# Antibody Fv design against a 3'-5' exonuclease

The target is a 3'-5' exonuclease from Pseudomonadota.

Target sequence: MDVPTLYLVDIECAALPEAGDDGAVCMLAPGLYLVESGLSRSRLYHAWKRRHVPTRLLVAPLREAPKCKGMAPGALTWLCARGYR

Starting Fv, numbered sequentially along each chain: VH: QVQLVQSGAEVKKPGSSVKVSCKASGGTESFDSAHWVRQAPGQGLEYLGYIRSNLRQNNYNEKFKGRVTITADKSTSTAYMELSSLRSEDTAVYYCARNERTDDGSYKQYWGQGTMVTVSS VL: DVVMTQSPLSLPVTLGQPASISCRSSQSVISIDGINKLYWFQQRPGQSPRRLIYKASNLDSGVPDRFSGSGSGTDFTLKISRVEAEDVGVYYCMQSRHFPFTFGQGTKLEIK

Backbone model:
């Protein structure tokens, strides 16, 4: 019963990732994402590095809910659908 | 050594509520999530929902829509499950399970001993 | 809800012989990260459930290596290479890819 880890991901690359169809990735702003993943921090970092070939990449697990203002459309809906308050 | 101890057996009348506790002792500050599962006599396992208090995240099985509430008290390392509007079909053993993050990015999982809830008229 | 179907539901086995339990899901349980969100639990008589296998094939801490898990997507298998007396109990597969998380019906393993 492993619930996925919630990661904050900041990335700079030629083609920024879009939100995925399965809903694992939420764009907060261009280059800034919430990601639900079952991978460890290190494995998620290397997967994104390999896939996107970024000039800058940050991956950090969230242990507490983020507070947000002015995020991209759909971010609140994504959070609510996953039980975040 | 982490142990999960649940509250004692309960006998309830239809239409009432029950609140089951699940207290962790030993190494409590690293818990990520608390999960609730039930098992009717002679039956399989059924998932109720979970809470991740630090992330302000709760998810409930919609089968129990509006009847189940899962909460946690971090100061006592205790998770709670409350089931309201009880029916005879809610007679089951209720288990808590809790995940503890480890240094290698995996989870250790602990289970309580179970709490028998009997709903009878 | 994702339906998890186990086969067989009753599994009498002679001590020392292999055992195999099938689990099939009505939908794929692979996450976008390629992780099979599939778990195996053991429930010995009168005890709480115990996780044996996580993410389809990883043994949990303290689980004997005679247990193994395999499969991907919708079809999964739990194997015991040589059944011991302590293996008696009910085995459940569970998926956590789609909420609510759902269990299979259980497979009761008995010694002949």
């Amino acid at each position: 019963m492993d619930v996925p880890t919630l990661y904050l991901v900041d990335i700079e690359c030629a083609a920024l990732p879009e939100a995925g169809d399965d809903g694992a990735v939420c764009m907060l702003a261009p280059g800034l994402y919430l990601v639900e993943s079952g991978l460890s921090r290190s494995r998620l970092y290397h997967a994104w590095k390999r896939r996107h070939v970024p000039t800058r990449l940050l991956v950090a697990p969230l242990r507490e809910a983020p507070k947000c203002k002015g995020m991209a459309p759909g971010a609140l809906t994504w959070l609510c659908a996953r039980g975040y308050r | 050594q982490v142990q999960l101890v649940q509250s004692g057996a309960e006998v309830k009348k239809p239409g009432s509520s029950v609140k089951v506790s699940c207290k962790a002792s030993g190494g409590t500050e690293s818990f990520d999530s608390a999960h609730w599962v039930r098992q009717a006599p002679g039956q399989g396992l059924e998932y109720l929902g979970y809470i991740r208090s630090n992330l302000r995240q709760n998810n409930y099985n919609e089968k129990f829509k509006g009847r189940v509430t899962i909460t946690a008290d971090k100061s006592t390392s205790t998770a709670y499950m409350e089931l309201s509007s009880l029916r005879s079909e809610d007679t089951a053993v209720y288990y808590c399970a809790r995940n503890e993050r480890t240094d290698d990015g995996s989870y250790k999982q602990y289970w309580g001993q179970g709490t028998m809830v009997t709903v009878s008229s | 809800d994702v339906v998890m179907t186990q086969s067989p539901l009753s599994l009498p086995v002679t001590l020392g012989q292999p055992a195999s339990i099938s689990c099939r899901s009505s939908q794929s349980v692979i996450s976008i990260d390629g992780i099979n969100k599939l778990y195996w639990f053991q429930q010995r008589p009168g005890q709480s459930p115990r996780r044996l296998i996580y993410k389809a094939s990883n043994l949990d801490s303290g689980v004997p290596d005679r247990f193994s898990g395999s499969g991907s997507g919708t079809d999964f298998t739990l194997k015991i290479s040589r059944v011991e007396a302590e293996d008696v109990g009910v085995y459940y597969c569970m998926q956590s890819r789609h909420f609510p998380f759902t269990f299979g019906q259980g497979t009761k393993l008995e010694i002949k």

All structures and outcomes here are computed predictions, not experimental measurements.

## Round 1

Heavy-chain His35→Met and Tyr107→Gly come together. His35 lies against target Met1 and hydrogen-bonds to its backbone, while Tyr107 rests on target Asp2. The pair is predicted to diminish binding sharply. No reliable complex emerges, so contacts cannot explain the loss.

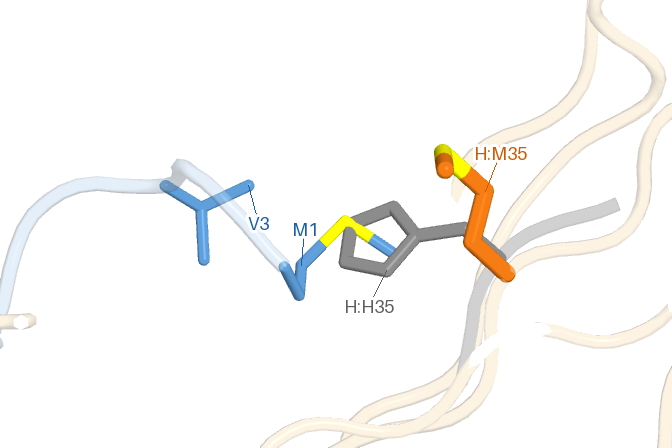
Heavy-chain His35→Met near target Met1 and Val3, with the old side chain gray, the new one orange and target residues blue. Throughout, dashed lines are the polar contacts of just the one model drawn; the text counts only contacts that most of the models share.

## Round 2

Heavy-chain Arg52→Gln accompanies Tyr107→Trp. Arg52 touches target Val3 and hydrogen-bonds to Tyr84 and the Pro4 backbone; Tyr107 meets target Asp2. Predicted binding is essentially unchanged, and the baseline stays. Both positions keep their packing, but Gln52 lacks the hydrogen bonds. A new salt bridge from heavy-chain Asp32 to target Arg63 may compensate.

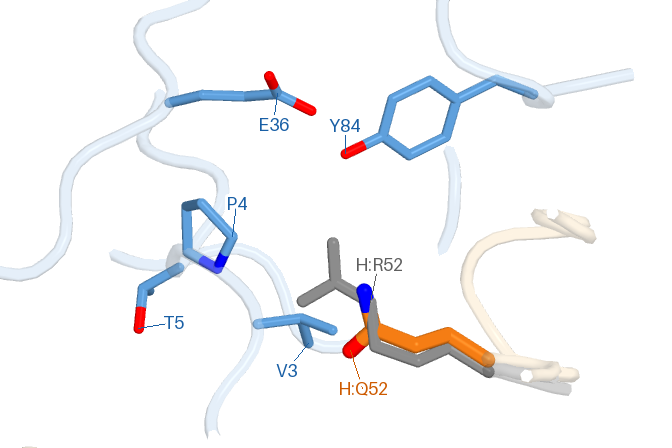
Heavy-chain Arg52→Gln near target Val3, Pro4 and Tyr84.

## Round 3

Heavy-chain His35→Met alone replaces the ring against target Met1. This is a much poorer predicted binder, again without a reliable pose. The mutation is therefore damaging by itself, perhaps because methionine cannot supply histidine's side-chain hydrogen bond.

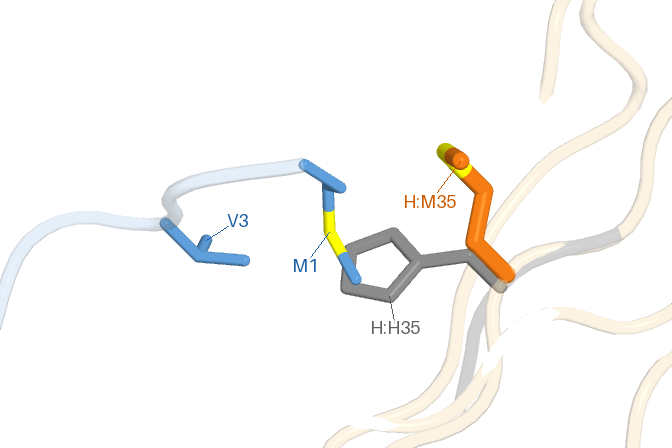
Heavy-chain His35→Met beside target Met1 and Val3.

## Round 4

The mutations are heavy-chain Asn58→Ile and Gly105→Asp. Asn58 hydrogen-bonds to target Arg85 and, backbone to backbone, to Gly83; Gly105 has no stable contact. The pair is expected to enhance affinity greatly and becomes the baseline. Ile58 keeps the backbone bond and lies against target Arg85, while Asp105 reaches target Ser40. Added packing may explain the gain, though neither mutation is isolated.

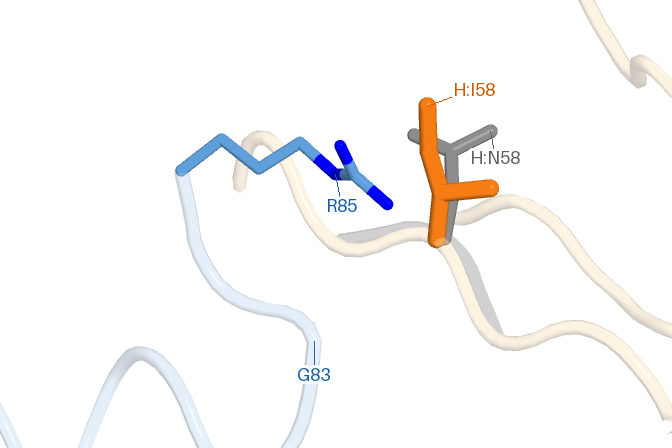
Heavy-chain Asn58→Ile with target Gly83 and Arg85.

## Round 5

Heavy-chain His35→Tyr enlarges the ring that contacts target Met1 and bonds to its backbone. Expected affinity falls steeply. Tyr35 still touches Met1 but loses the hydrogen bond, and new light-chain bonds do not make up for it. The site seems to suit histidine's compact, polar ring.

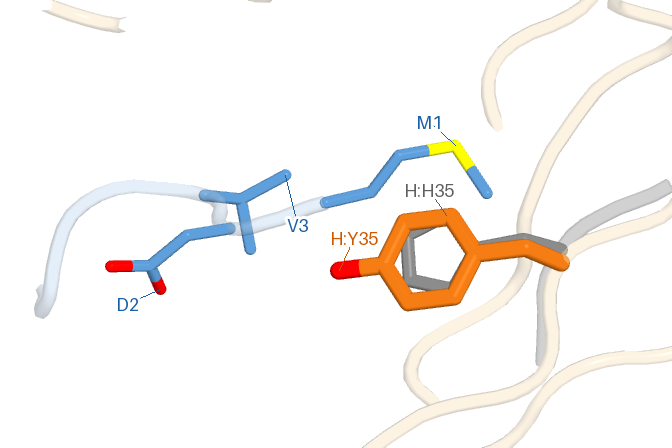
Heavy-chain His35→Tyr near target Met1, Asp2 and Val3.

## Round 6

Heavy-chain Gln109→Glu alters a CDR-H3 residue that only grazes target Met1. Predicted affinity holds about level, and the mutation is not kept. Glu109 hydrogen-bonds to the Met1 backbone, while light-chain Tyr39 shifts from target Asp2 to Met1, possibly an even trade.

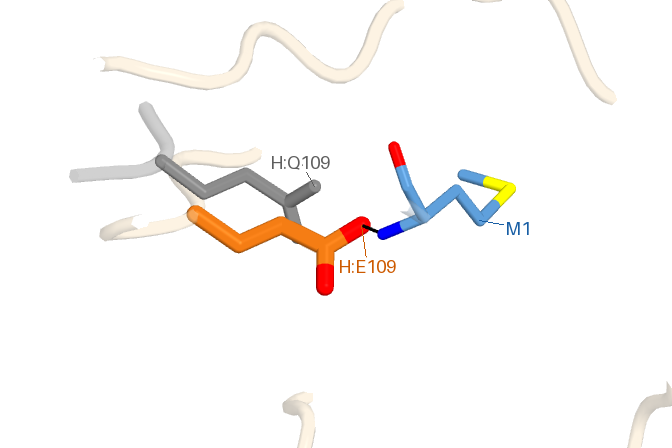
Heavy-chain Gln109→Glu beside target Met1.

## Round 7

Heavy-chain Tyr107→Arg replaces the ring resting on target Asp2. The change is predicted to diminish binding. Arg107 hydrogen-bonds to target Thr5 instead of pairing with Asp2. Since tryptophan keeps the Asp2 contact in round 2, aromatic packing probably matters here.

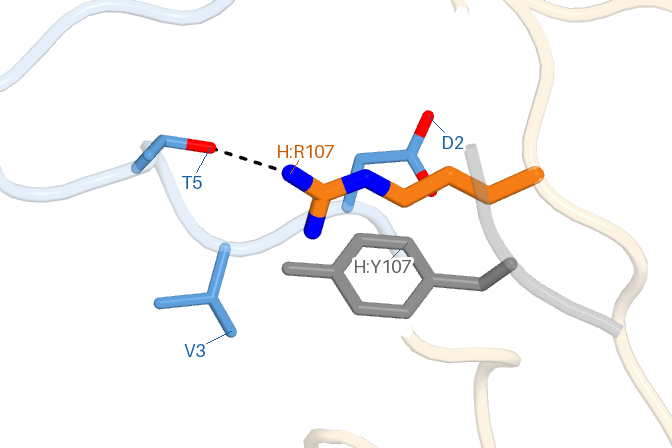
Heavy-chain Tyr107→Arg with target Asp2, Val3 and Thr5.

## Round 8

Light-chain Tyr39→Arg changes another ring lying against target Asp2. The result is a poorer predicted binder, although Arg39 keeps the contact and adds a salt bridge. Burying the charge may cost more than the pairing returns.

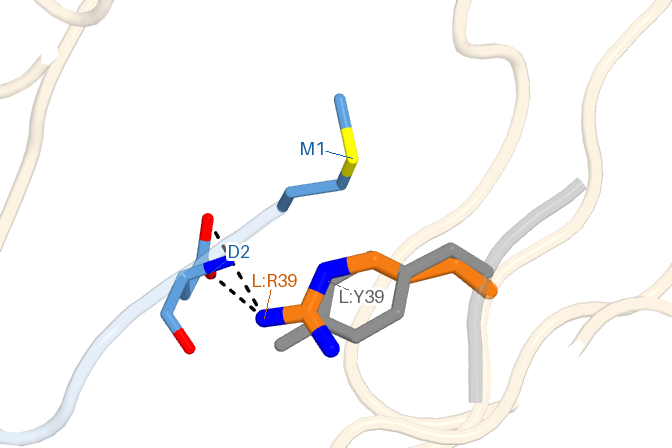
Light-chain Tyr39→Arg near target Met1 and Asp2.

## Round 9

Heavy-chain Asp104→Ser and Asp105→Tyr join light-chain Lys55→Leu. Both aspartates touch target Ser40, and Lys55 hydrogen-bonds to the target Gly38 backbone. Together they are expected to reduce affinity. Tyr105 stays on Ser40, but Ser104 and Leu55 lose steady contact, and either loss could contribute.

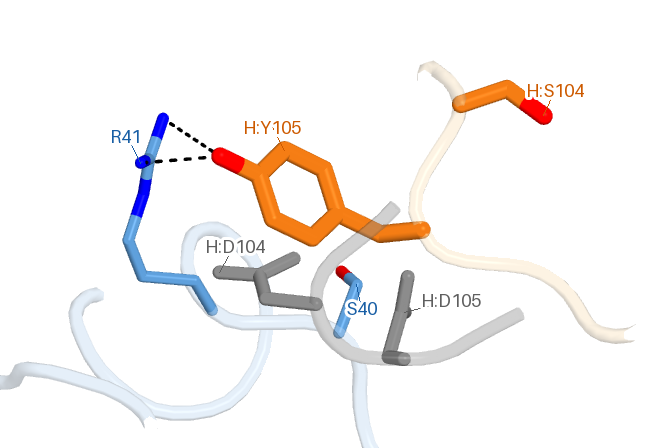
Heavy-chain Asp104→Ser and Asp105→Tyr near target Ser40 and Arg41, with the old binder overlaid on the new pose.

## Round 10

Heavy-chain Arg56→Asn shortens a CDR-H2 residue that touches target Ala65 and bonds to the Arg85 backbone. Predicted binding drops sharply. Asn56 keeps only the backbone-to-backbone bond, and heavy-chain Arg52 and Asn54 lose hydrogen bonds to target Tyr84 and Ala65. The long arginine plausibly helps seat the whole loop.

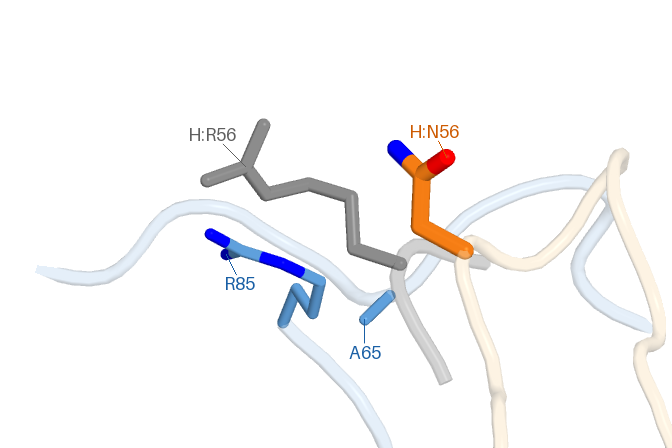
Heavy-chain Arg56→Asn with target Ala65 and Arg85.

## Round 11

Heavy-chain Glu29→Arg and Gln109→Glu come with light-chain Lys37→Tyr. Glu29 has no stable contact, Gln109 brushes target Met1, and Lys37 skims target Asp2 and Pro4. The combination is predicted to boost binding and becomes the baseline.

Tyr37 settles against target Pro4 and Gly38 and bonds to the Gly38 backbone. Glu109 bonds to the target Met1 backbone, Arg29 stays unengaged, and heavy-chain Asp104 gains a salt bridge to target Arg63. With Glu109 neutral alone in round 6, the new ring is a plausible but unproven contributor.

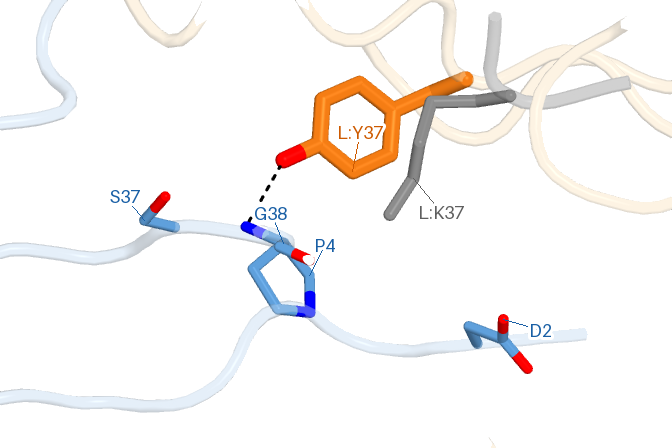
Light-chain Lys37→Tyr near target Asp2, Pro4 and Gly38.

## Round 12

Heavy-chain Leu55→Tyr and Asp105→Leu accompany light-chain Met94→Gln. Leu55 nestles among target Leu62, Arg63, Glu64 and Tyr84; Asp105 touches target Leu39 and Ser40; Met94 meets target Met1. This is a poorer predicted binder. Tyr55 retains only Arg63, Leu105 moves to target Arg43, and Gln94 stays on Met1. Tyrosine may fit leucine's niche badly, though the other mutations could share the blame.

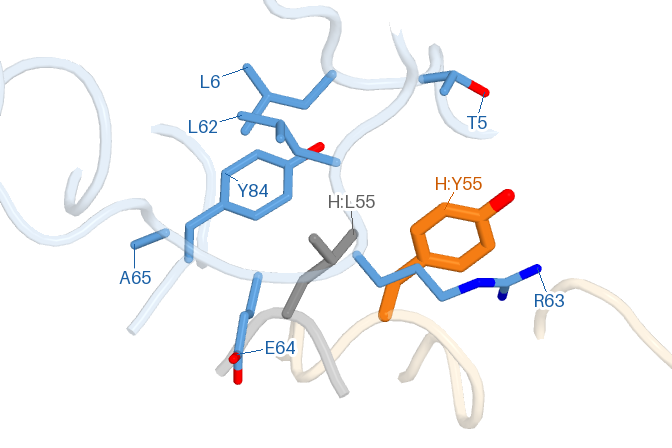
Heavy-chain Leu55→Tyr with target Leu62, Arg63, Glu64 and Tyr84.

## Round 13

This round combines heavy-chain Arg52→Ser, Arg101→Ser and Glu109→Arg. Arg52 engages target Val3, Pro4 and Tyr84; Arg101 contacts target Thr5 and Arg63; Glu109 bonds to target Met1 near the like-charged Asp2. The set is expected to reduce affinity greatly. Arg109 forms a salt bridge with Asp2, but neither serine holds the target. Losing the long arginines probably outweighs the better charge match.

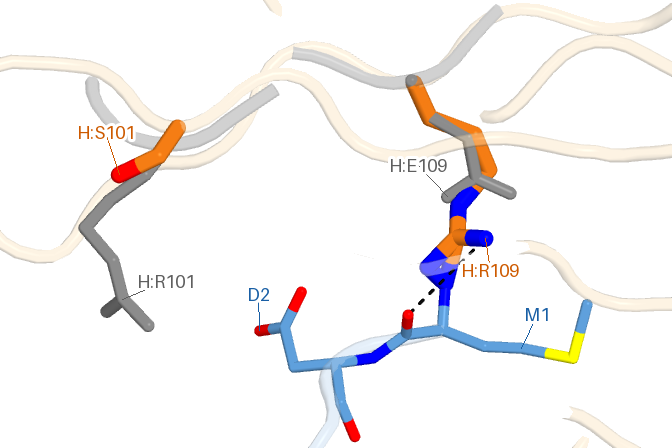
Heavy-chain Glu109→Arg and Arg101→Ser with target Met1 and Asp2, the old binder overlaid on the new pose.

## Round 14

Heavy-chain Leu55→Lys and Arg101→Tyr change the leucine against target Leu62 to Glu64 and Tyr84, and the arginine bonded to target Thr5. Predicted binding diminishes. Neither new residue keeps a stable contact, and CDR-H2 loses its bonds to target Ala65 and Tyr84. As in round 12, leucine's fit may matter, but its effect is not isolated.

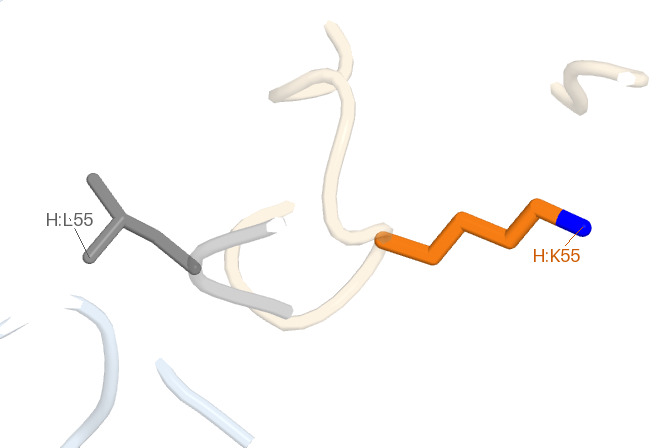
Heavy-chain Leu55→Lys, with the old binder overlaid on the new pose and no target residue near enough to draw.

## Round 15

Heavy-chain His35→Tyr, Arg52→Ala and Asn99→Asp are combined. His35 and Asn99 bond to the target Met1 backbone, while Arg52 spans target Val3, Pro4 and Tyr84. A far poorer predicted binder results. Ala52 disengages, and Asp99 bonds to the backbone of target Asp2, bringing like charges close. Tyr35 does hydrogen-bond to Met1 here, yet heavy-chain Val37 loses its Met1 contact, suggesting that fit matters as well as bonding.

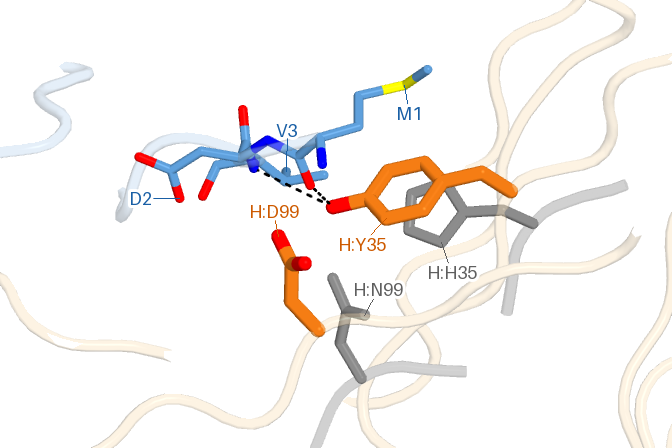
Heavy-chain His35→Tyr and Asn99→Asp near target Met1, Asp2 and Val3.

## Round 16

Light-chain Tyr37→Trp enlarges the ring that touches target Pro4 and Gly38 and bonds to the Gly38 backbone. It is expected to enhance affinity and joins the baseline. Trp37 gives up that bond but covers target Asp2, Val3, Pro4 and Gly38, and light-chain Tyr39 gains a hydrogen bond to Asp2. The broader packing likely more than repays the lost bond.

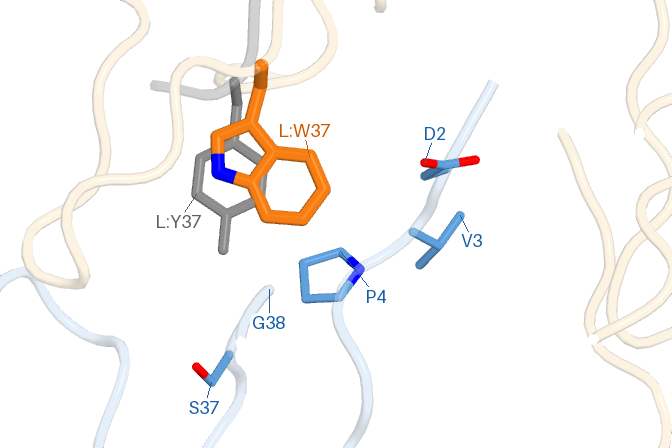
Light-chain Tyr37→Trp with target Asp2, Val3, Pro4 and Gly38.

## Round 17

The mutations are heavy-chain Arg56→Trp, Gln57→Trp and Glu109→Val. Arg56 contacts target Ala65 and Arg85, Gln57 engages target Arg82 to Tyr84, and Glu109 bonds to target Met1. They are predicted to diminish binding severely. Trp57 finds new packing on target Leu6, Arg63 and Glu64, but Trp56 and Val109 make only glancing contact. Adjacent bulky rings may unseat CDR-H2.

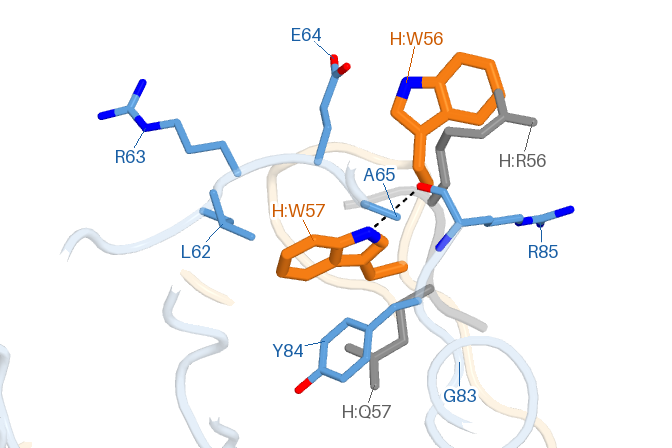
Heavy-chain Gln57→Trp and Arg56→Trp near target Arg63, Glu64, Tyr84 and Arg85.

## The best design

The round 16 design is the best overall, a far better predicted binder than the start, with a confidently modelled interface. It carries heavy-chain Glu29→Arg, Asn58→Ile, Gly105→Asp and Gln109→Glu, plus light-chain Lys37→Trp.

Final sequence: VH: QVQLVQSGAEVKKPGSSVKVSCKASGGTRSFDSAHWVRQAPGQGLEYLGYIRSNLRQINYNEKFKGRVTITADKSTSTAYMELSSLRSEDTAVYYCARNERTDDDSYKEYWGQGTMVTVSS VL: DVVMTQSPLSLPVTLGQPASISCRSSQSVISIDGINWLYWFQQRPGQSPRRLIYKASNLDSGVPDRFSGSGSGTDFTLKISRVEAEDVGVYYCMQSRHFPFTFGQGTKLEIK

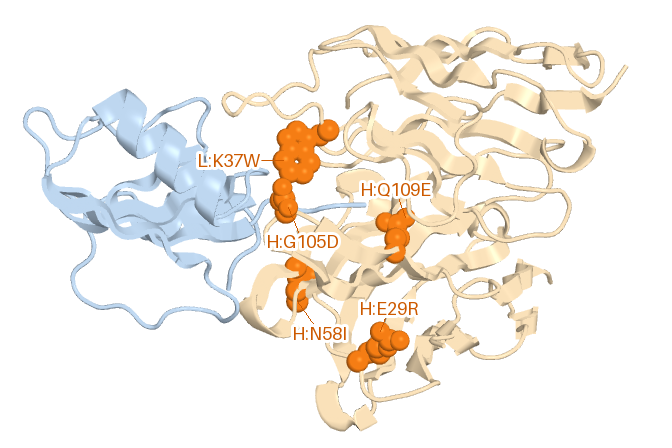
The final complex, with the target pale blue, the binder pale orange and side chains that differ from the start as orange spheres.

## What this target wants

The predictions favor a close fit around the target's N-terminus. Heavy-chain His35 and Asn99 bond to the Met1 backbone, while heavy-chain Val37, Tyr47 and Trp111 and light-chain Met94 pack around that residue. Along target Asp2 to Pro4, aromatics are preferred: tryptophan at light-chain 37, and rings at light-chain 39 and heavy-chain 107.

Heavy-chain CDR-H2 holds target Leu62 to Ala65 and Arg82 to Arg85. The predictions favor arginine at 56 and, on evidence from combined mutations, leucine at 55 and a long polar side chain at 52. Heavy-chain Ile58 and Asp105 are favored as a pair.

They disfavor methionine or tyrosine at heavy-chain 35, asparagine at heavy-chain 56, and trading the rings beside target Asp2 for arginine. Bulky aromatics at heavy-chain 55 to 57 are also suspect, and a new salt bridge alone does not assure better predicted binding.